# Mutations in an antibody Fv against a Bacillota nuclease

Target nuclease: MIENDVEKYLVERIAKIGGLAWKLTSPGISGVPDRIVIYHGKLYFIEVKRPGSKMRKLQEYRRKELGRQGFEVICLDSKKRVDIFIDEMKRGDGK

Starting Fv, with VH and VL each numbered sequentially: VH: EVQLVESGGGLIQPGGSLRLSCVVSGFTINISSISWIRQAPGKGLEWVSVITDEGKTKYADSVKGRFTISRDSSQNTLYLQMNSLRAEDTAVYYCARRKFSLDAWGQGTLVTVSS VL: DIQMTQSPSPLSASVGDRVTITCQASQDIDYYLNWYQQKPGKAPKLLIHDANYLRAGVPSRFSGSGSGTDFTFTISSLQPEDIATYYCQQKYKSPVTFGGGTKVEIK

The predicted pose of the binder on its target:
Amino acid sequence: MIENDVEKYLVERIAKIGGLAWKLTSPGISGVPDRIVIYHGKLYFIEVKRPGSKMRKLQEYRRKELGRQGFEVICLDSKKRVDIFIDEMKRGDGK
Amino acid sequence: EVQLVESGGGLIQPGGSLRLSCVVSGFTINISSISWIRQAPGKGLEWVSVITDEGKTKYADSVKGRFTISRDSSQNTLYLQMNSLRAEDTAVYYCARRKFSLDAWGQGTLVTVSS
Amino acid sequence: DIQMTQSPSPLSASVGDRVTITCQASQDIDYYLNWYQQKPGKAPKLLIHDANYLRAGVPSRFSGSGSGTDFTFTISSLQPEDIATYYCQQKYKSPVTFGGGTKVEIK
């Protein structure tokens, strides 16, 4: 699956720069983002794939919940987009 | 829900000073970069200043030495001290959060510099 | 500073039309480009980040494409609520800079 390749690539790239890319689960709550990325005191919620239509609706609901708490979920659907995310994260917000 | 609310705009003569405030809710101001962006009447958007989560500040060349960005984490508030105001500083001033992108904006406060 | 040139401005179209806005950067900015919508009297709103990623909740009629120096923003079927000024913005290099804007009107 293309999704497995992208998620595996994310985990490998984050590990190479000394970050953490932990699988995110919440018992009893479906549709949470796939991963939480932690790097140099920053935390990011990551969604890697688009599951079936039912799970997709739950994921959209969870994205809106997180948005109301001030967090945007970052959607990564290719290795190129993983590279862009990592570059932005390493560059920081103010550069 | 994330909200940013600017205040402190008004009419001022050239050479005057104003202090703008941006009160933030829904996130803690010191964990994100926050910028001031302005828009002259009928014109496009211009970046003015940023304070990073680490507290570093940067300014557009057009305002360096005259404007000072700061924040008060205890009040979750961003400030822009504007000194030696000029007619070309007339604009709506927005505060905006940056997490890779300017993803949350206030409604803006109008500053008019006119004799 | 990186200069961003938008065209056309202004743009008139009918409801249902395909609307295309272009943005050209003065140097290679890879995919580090955002699109914002500003309705009259309102603050700008982020629609698209990193050239072609729609922000959650943005209607699918909006899309973006391009890389390097040439970028395109498209509304596949213009709706009355899409009347706004659209801005591109590079985030490749400080200071971040915006295009001059494209005002979209219904004729």
């Amino acid at each position: 699956m293309i999704e497995n390749d992208v998620e595996k690539y994310l985990v490998e790239r984050i590990a190479k720069i000394g970050g953490l890319a932990w699988k995110l689960t919440s018992p009893g709550i479906s549709g949470v983002p796939d991963r939480i990325v932690i790097y140099h005191g920053k935390l990011y919620f990551i969604e890697v794939k688009r599951p079936g239509s039912k799970m997709r609706k739950l994921q959209e609901y969870r994205r809106k919940e997180l948005g109301r708490q001030g967090f945007e979920v970052i959607c990564l659907d290719s290795k190129k987009r993983v590279d862009i995310f990592i570059d932005e994260m390493k560059r920081g917000d103010g550069k | 829900e994330v909200q940013l609310v600017e205040s402190g705009g008004g009419l001022i003569q050239p050479g005057g000073s104003l202090r703008l405030s941006c009160v933030v809710s829904g996130f803690t101001i010191n964990i994100s970069s926050i910028s001031w962006i302005r828009q002259a009447p009928g014109k496009g958007l211009e970046w003015v200043s940023v304070i990073t989560d680490e507290g570093k500040t940067k300014y557009a060349d057009s305002v360096k030495g005259r404007f000072t960005i700061s924040r008060d984490s205890s009040q979750n508030t961003l400030y822009l001290q504007m000194n030696s105001l000029r007619a070309e500083d007339t604009a709506v001033y927005y505060c905006a959060r940056r997490k890779f992108s300017l993803d949350a904006w206030g409604q803006g406060t109008l500053v008019t510099v006119s004799s | 500073d990186i200069q961003m040139t938008q065209s056309p401005s202004p743009l008139s179209a009918s409801v249902g039309d395909r609307v295309t806005i272009t943005c050209q950067a003065s140097q290679d900015i890879d995919y580090y480009l955002n699109w914002y919508q500003q309705k009259p009297g309102k603050a700008p709103k982020l629609l698209i980040h990193d050239a072609n990623y729609l922000r959650a909740g943005v209607p699918s009629r909006f899309s973006g494409s391009g890389s390097g120096t040439d970028f395109t923003f498209t509304i596949s079927s213009l709706q009355p609520e899409d009347i706004a000024t659209y801005y591109c913005q590079q985030k490749y290099k400080s200071p971040v800079t915006f295009g001059g804007g494209t005002k979209v009107e219904i004729k």

All structures and binding outcomes described here were predicted by computation, not measured.

## Step 1: VH S33->R / VL Y92->Q

VH S33 rested against target D93, and the backbone of VL Y92 hydrogen-bonded to target R91. Changing them to arginine and glutamine was predicted to reduce binding. The variant could not be placed reliably, leaving the cause unclear, and the starting Fv remained the parent sequence.

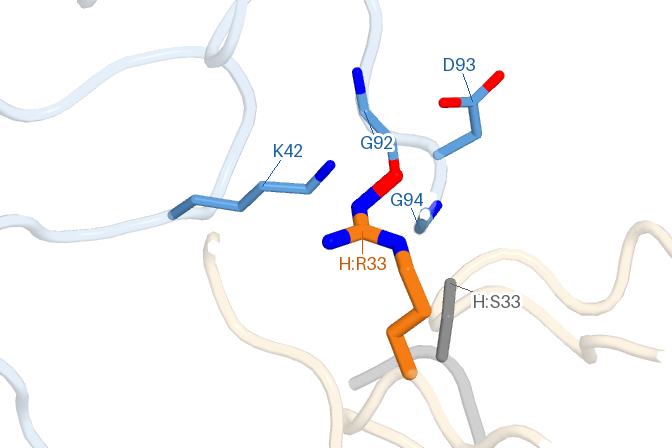
VH S33->R, with the old side chain gray, the new one orange, and target K42, G92, D93 and G94 blue. Only one of the repeated predictions is pictured each time, with dashes for its possible hydrogen bonds; the text follows the consensus of the predictions, so the two can differ.

## Step 2: VL Y31->L

VL Y31 lay against target K80 and I84. Relative to the parent sequence, leucine improved modelled binding and was carried forward. It packed against target R81 and I84, while VH R97 lost its hydrogen bond to the target G70 backbone. A smaller aliphatic side chain probably fitted this helical surface better.

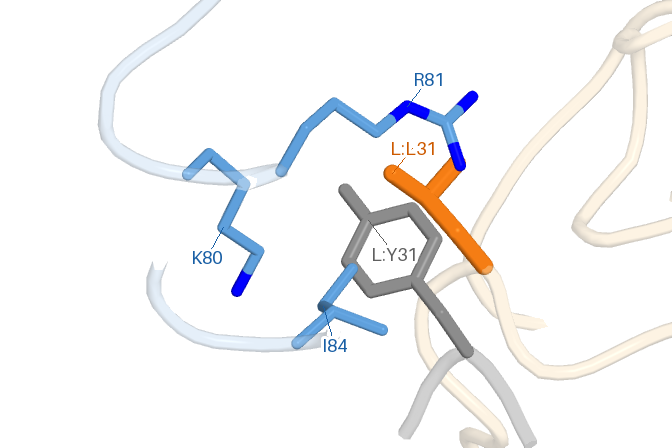
VL Y31->L beside target K80, R81 and I84.

## Step 3: VH R97->Q / VL L31->V

VH R97 grazed target G70, and VL L31 contacted target R81 and I84. After the two mutations, expected affinity was far lower, and no dependable pose emerged. Valine may have been too short to reach the helix, but its effect was not isolated.

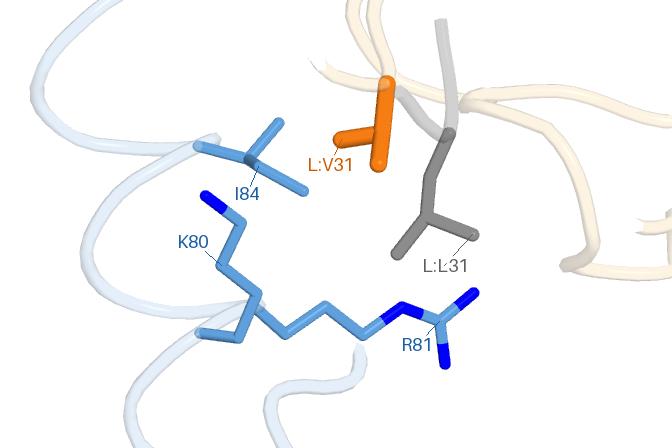
VL L31->V with target K80, R81 and I84.

## Step 4: VH R97->L / VL Y53->W

VH R97 had only its marginal contact, whereas VL Y53 packed against target C75, D77 and R81 and hydrogen-bonded to D77 and the C75 backbone. The pair was predicted to leave binding about the same and was not kept.

The pose shifted: VL W53 met target L76, R81 and I84, and VH L97 had no stable partner. New contacts, including backbone hydrogen bonds from VH S101 and L102 to target E72, may have offset losses such as the salt bridge between VL D30 and target K80.

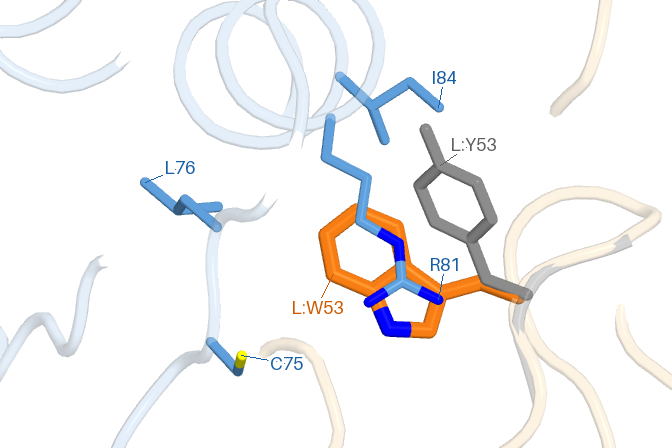
VL Y53->W with target C75, L76, R81 and I84, the old binder overlaid on the new pose.

## Step 5: VL Y92->R

VL Y92 bonded to target R91 through its backbone. Arginine did essentially nothing to computed binding and was not adopted. The bond persisted despite the neighboring positive charges, presumably because it required no particular side chain.

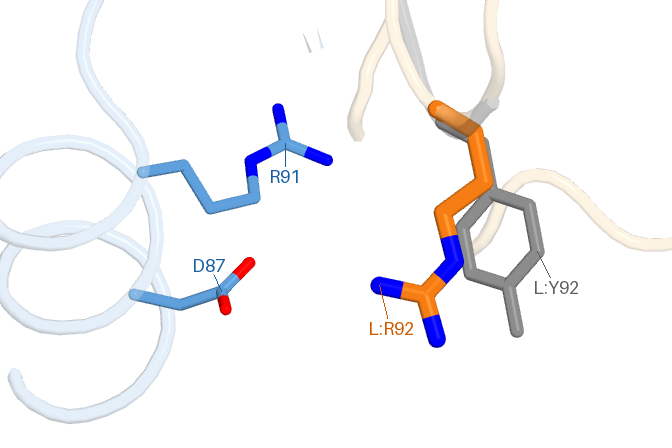
VL Y92->R near target D87 and R91.

## Step 6: VH I31->Y / VH R97->Q

VH I31 and R97 only brushed target K42 and G70, respectively. With both replaced, predicted affinity was lower. VH Y31 still scarcely reached target K42, and VH Q97 made no consistent contact. These small differences did not explain the decline.

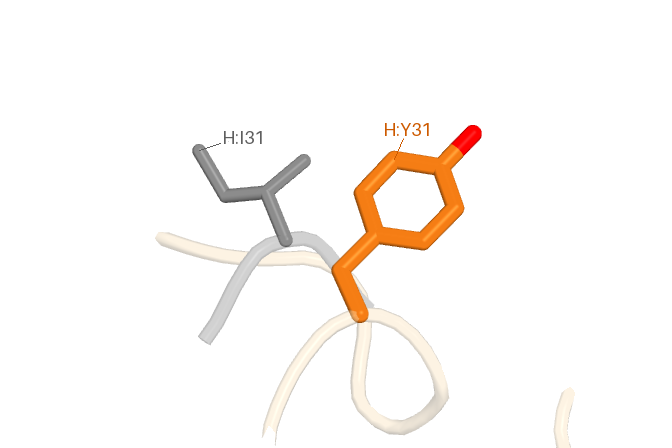
VH I31->Y, with no target residue close enough to draw.

## Step 7: VL N52->S

VL N52 hydrogen-bonded to target R81. The prediction for serine was about equal binding, so asparagine stayed. The bond disappeared, while the VH S33 backbone bonded to target D93 and VH R98 met target K95. Either the lost bond mattered little or these contacts compensated.

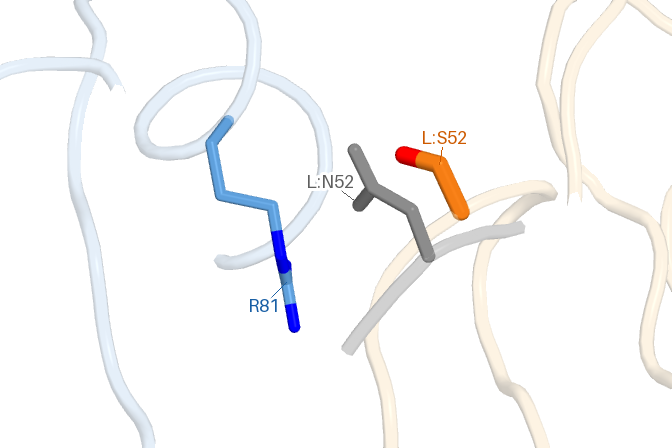
VL N52->S beside target R81.

## Step 8: VL L31->R

VL L31 sat against target R81 and I84. Compared with the parent sequence, arginine sharply reduced modelled binding. No trustworthy pose was obtained, but a long cation would plausibly be repelled by target K80 and R81 and pack poorly against I84.

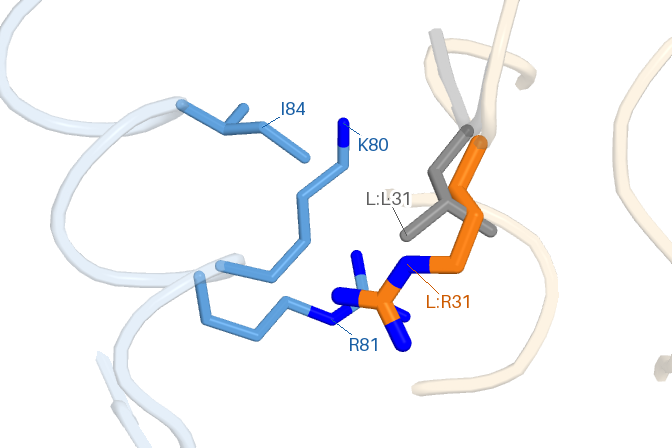
VL L31->R overlaid on the earlier pose, with target K80, R81 and I84.

## Step 9: VL A56->K

VL A56 contacted target R63. After mutation to lysine, expected affinity was lower. Lysine formed a salt bridge with target E60 but lay near the positive R63, and VL Y53 lost its hydrogen bond to target D77. These costs may have outweighed the new ion pair.

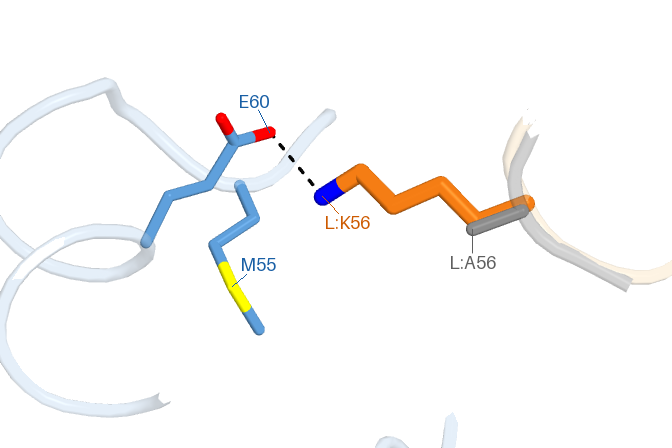
VL A56->K with target M55 and E60, the old binder overlaid on the new pose.

## Step 10: VL Y32->D

VL Y32 packed against target I84 and E88 and hydrogen-bonded to D87. Aspartate was predicted to weaken binding greatly, and its pose was uncertain. Losing the ring while placing a negative charge near two acidic residues was the likely cause.

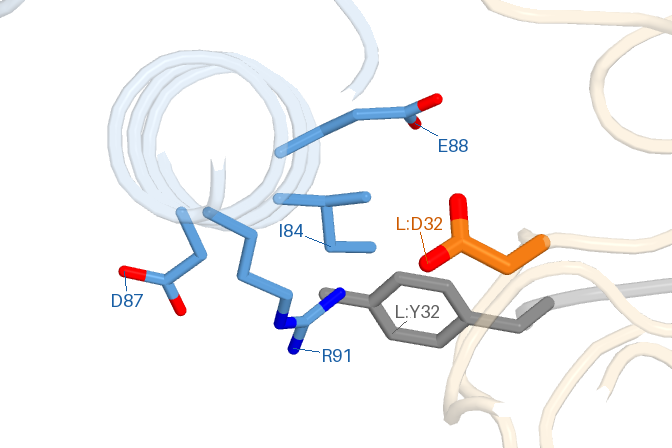
VL Y32->D with target I84, D87, E88 and R91.

## Step 11: VL L33->F

VL L33 had no persistent target contact. Phenylalanine made essentially no difference to computed binding and was not retained. It likewise stayed out of the interface, which probably explained the result, although VH R97 regained its bond to the target G70 backbone.

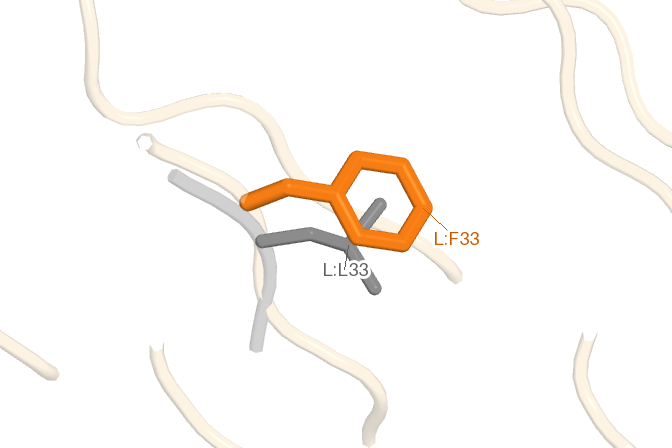
VL L33->F, with no target residue within drawing range.

## Step 12: VH F100->L

VH F100, in CDR-H3, occupied a largely hydrophobic patch formed by target Y44, I74, F85, E88 and M89. With leucine, predicted affinity was higher, and the mutation entered the parent sequence. Leucine touched the same residues, so the contacts alone did not explain the gain; its flexible side chain may have fitted more easily than the rigid ring.

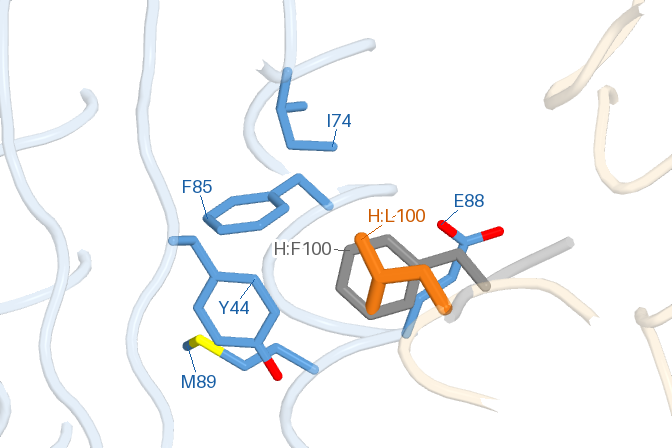
VH F100->L among target Y44, I74, F85, E88 and M89.

## Step 13: VH S32->Y / VL L54->S

VH S32 lacked a stable target contact, and the VL L54 backbone hydrogen-bonded to target R63. Together, the mutations were predicted to enhance binding, and both were carried forward. VH Y32 now packed against target K42, while VL S54 preserved the backbone bond. The ring's contact with lysine may have helped, but neither mutation was tested alone.

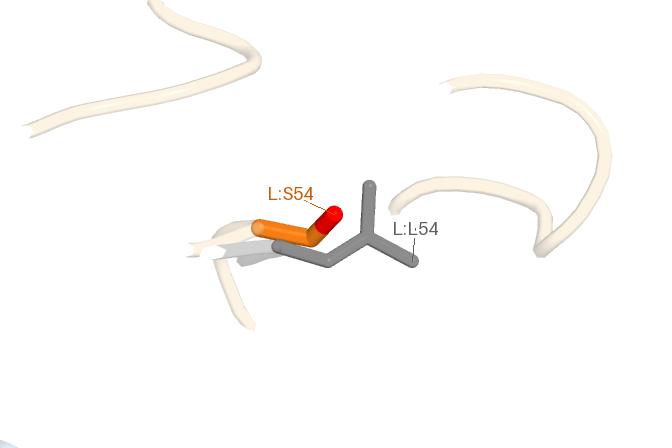
VL L54->S, with no target residue near enough to show.

## Step 14: VH I31->F / VL Y53->H

VH I31 skimmed target G41 and K42. VL Y53 packed against target C75 and R81 and bonded to D77 and the C75 backbone. Relative to the parent sequence, the double mutation reduced modelled binding.

VL H53 kept the C75 bond and R81 contact but lost the bond to D77. The backbones of VH F31 and VL A56 gained bonds to target K42 and E72, respectively, and VL A56 left target K64. No single change could be assigned the decline.

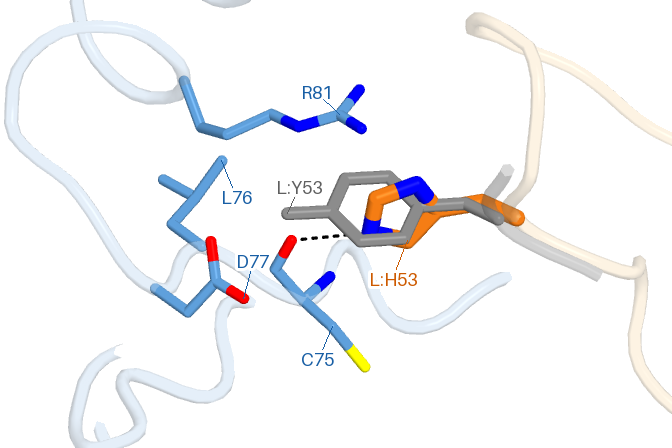
VL Y53->H with target C75, L76, D77 and R81.

## Step 15: VL Y53->N / VL Y92->K

VL Y53 engaged target C75, D77 and R81, and the VL Y92 backbone bonded to target R91. After both mutations, expected affinity was about the same, and the parent sequence stood. VL N53 only grazed target C75 and R81, as VL K92 did target R91 and K95. VH K58 and VL A56 also lost contacts. This tolerance was unexplained, but suggested that the bond to target D77 was dispensable.

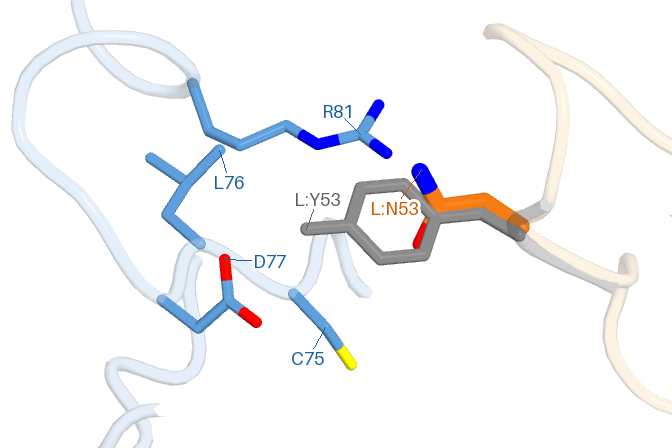
VL Y53->N with target C75, L76, D77 and R81.

## Step 16: VH S33->N

VH S33 hydrogen-bonded to the target D93 backbone. Asparagine had essentially no predicted effect on binding and was not kept. It touched target G92, D93 and K95 only lightly. VH K58 lost its bond to target G94, and VL A56 traded contact with target K64 for a backbone bond to E72. The target's glycine-rich tail may have accommodated several arrangements.

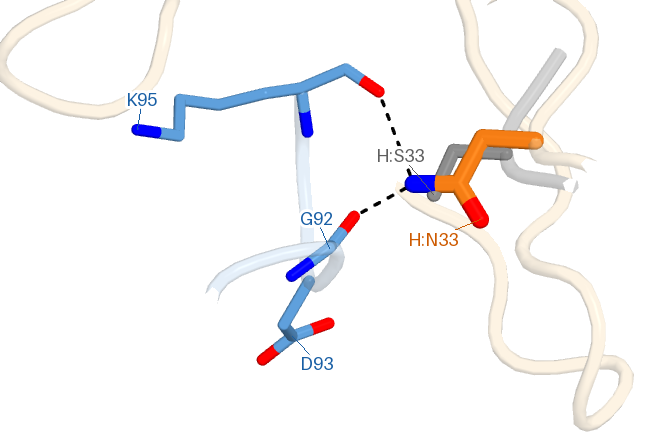
VH S33->N near target G92, D93 and K95.

## The combination VH S32->Y / VH F100->L / VL Y31->L / VL L54->S

The best design overall carried these four mutations and was predicted, with a confidently modelled interface, to bind far better than the starting Fv.

Its sequence was: VH: EVQLVESGGGLIQPGGSLRLSCVVSGFTINIYSISWIRQAPGKGLEWVSVITDEGKTKYADSVKGRFTISRDSSQNTLYLQMNSLRAEDTAVYYCARRKLSLDAWGQGTLVTVSS VL: DIQMTQSPSPLSASVGDRVTITCQASQDIDLYLNWYQQKPGKAPKLLIHDANYSRAGVPSRFSGSGSGTDFTFTISSLQPEDIATYYCQQKYKSPVTFGGGTKVEIK

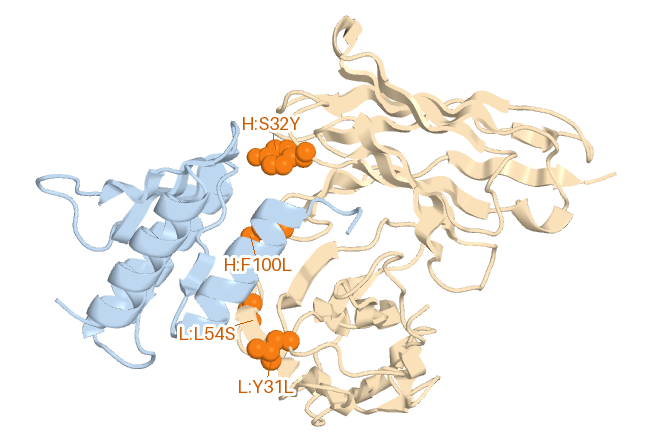
The final complex, with the target pale blue, the binder pale orange and side chains differing from the start as orange spheres.

## What the predictions favored

Two packing sites appeared to carry the interface. At VH 100, leucine was favored over phenylalanine against target Y44, I74, F85 and M89. Around target I84, the predictions favored leucine at VL 31 and tyrosine at VL 32, whose hydroxyl could bond to target D87. Tyrosine at VH 32 and serine at VL 54 were favored as a pair. Salt bridges joined VH D53, VH R98, VL D30 and VL K91 to target K42, D93, K80 and E88, respectively, although those binder positions were never varied.

VH 33 and VL 33, 52, 53 and 92 tolerated some substitutions without predicted gain. The predictions argued against positive charge at VL 31 or 56, near basic target residues, and against negative charge at VL 32, near acidic ones. Both variants containing VH R97->Q also fared worse, although that mutation was never isolated.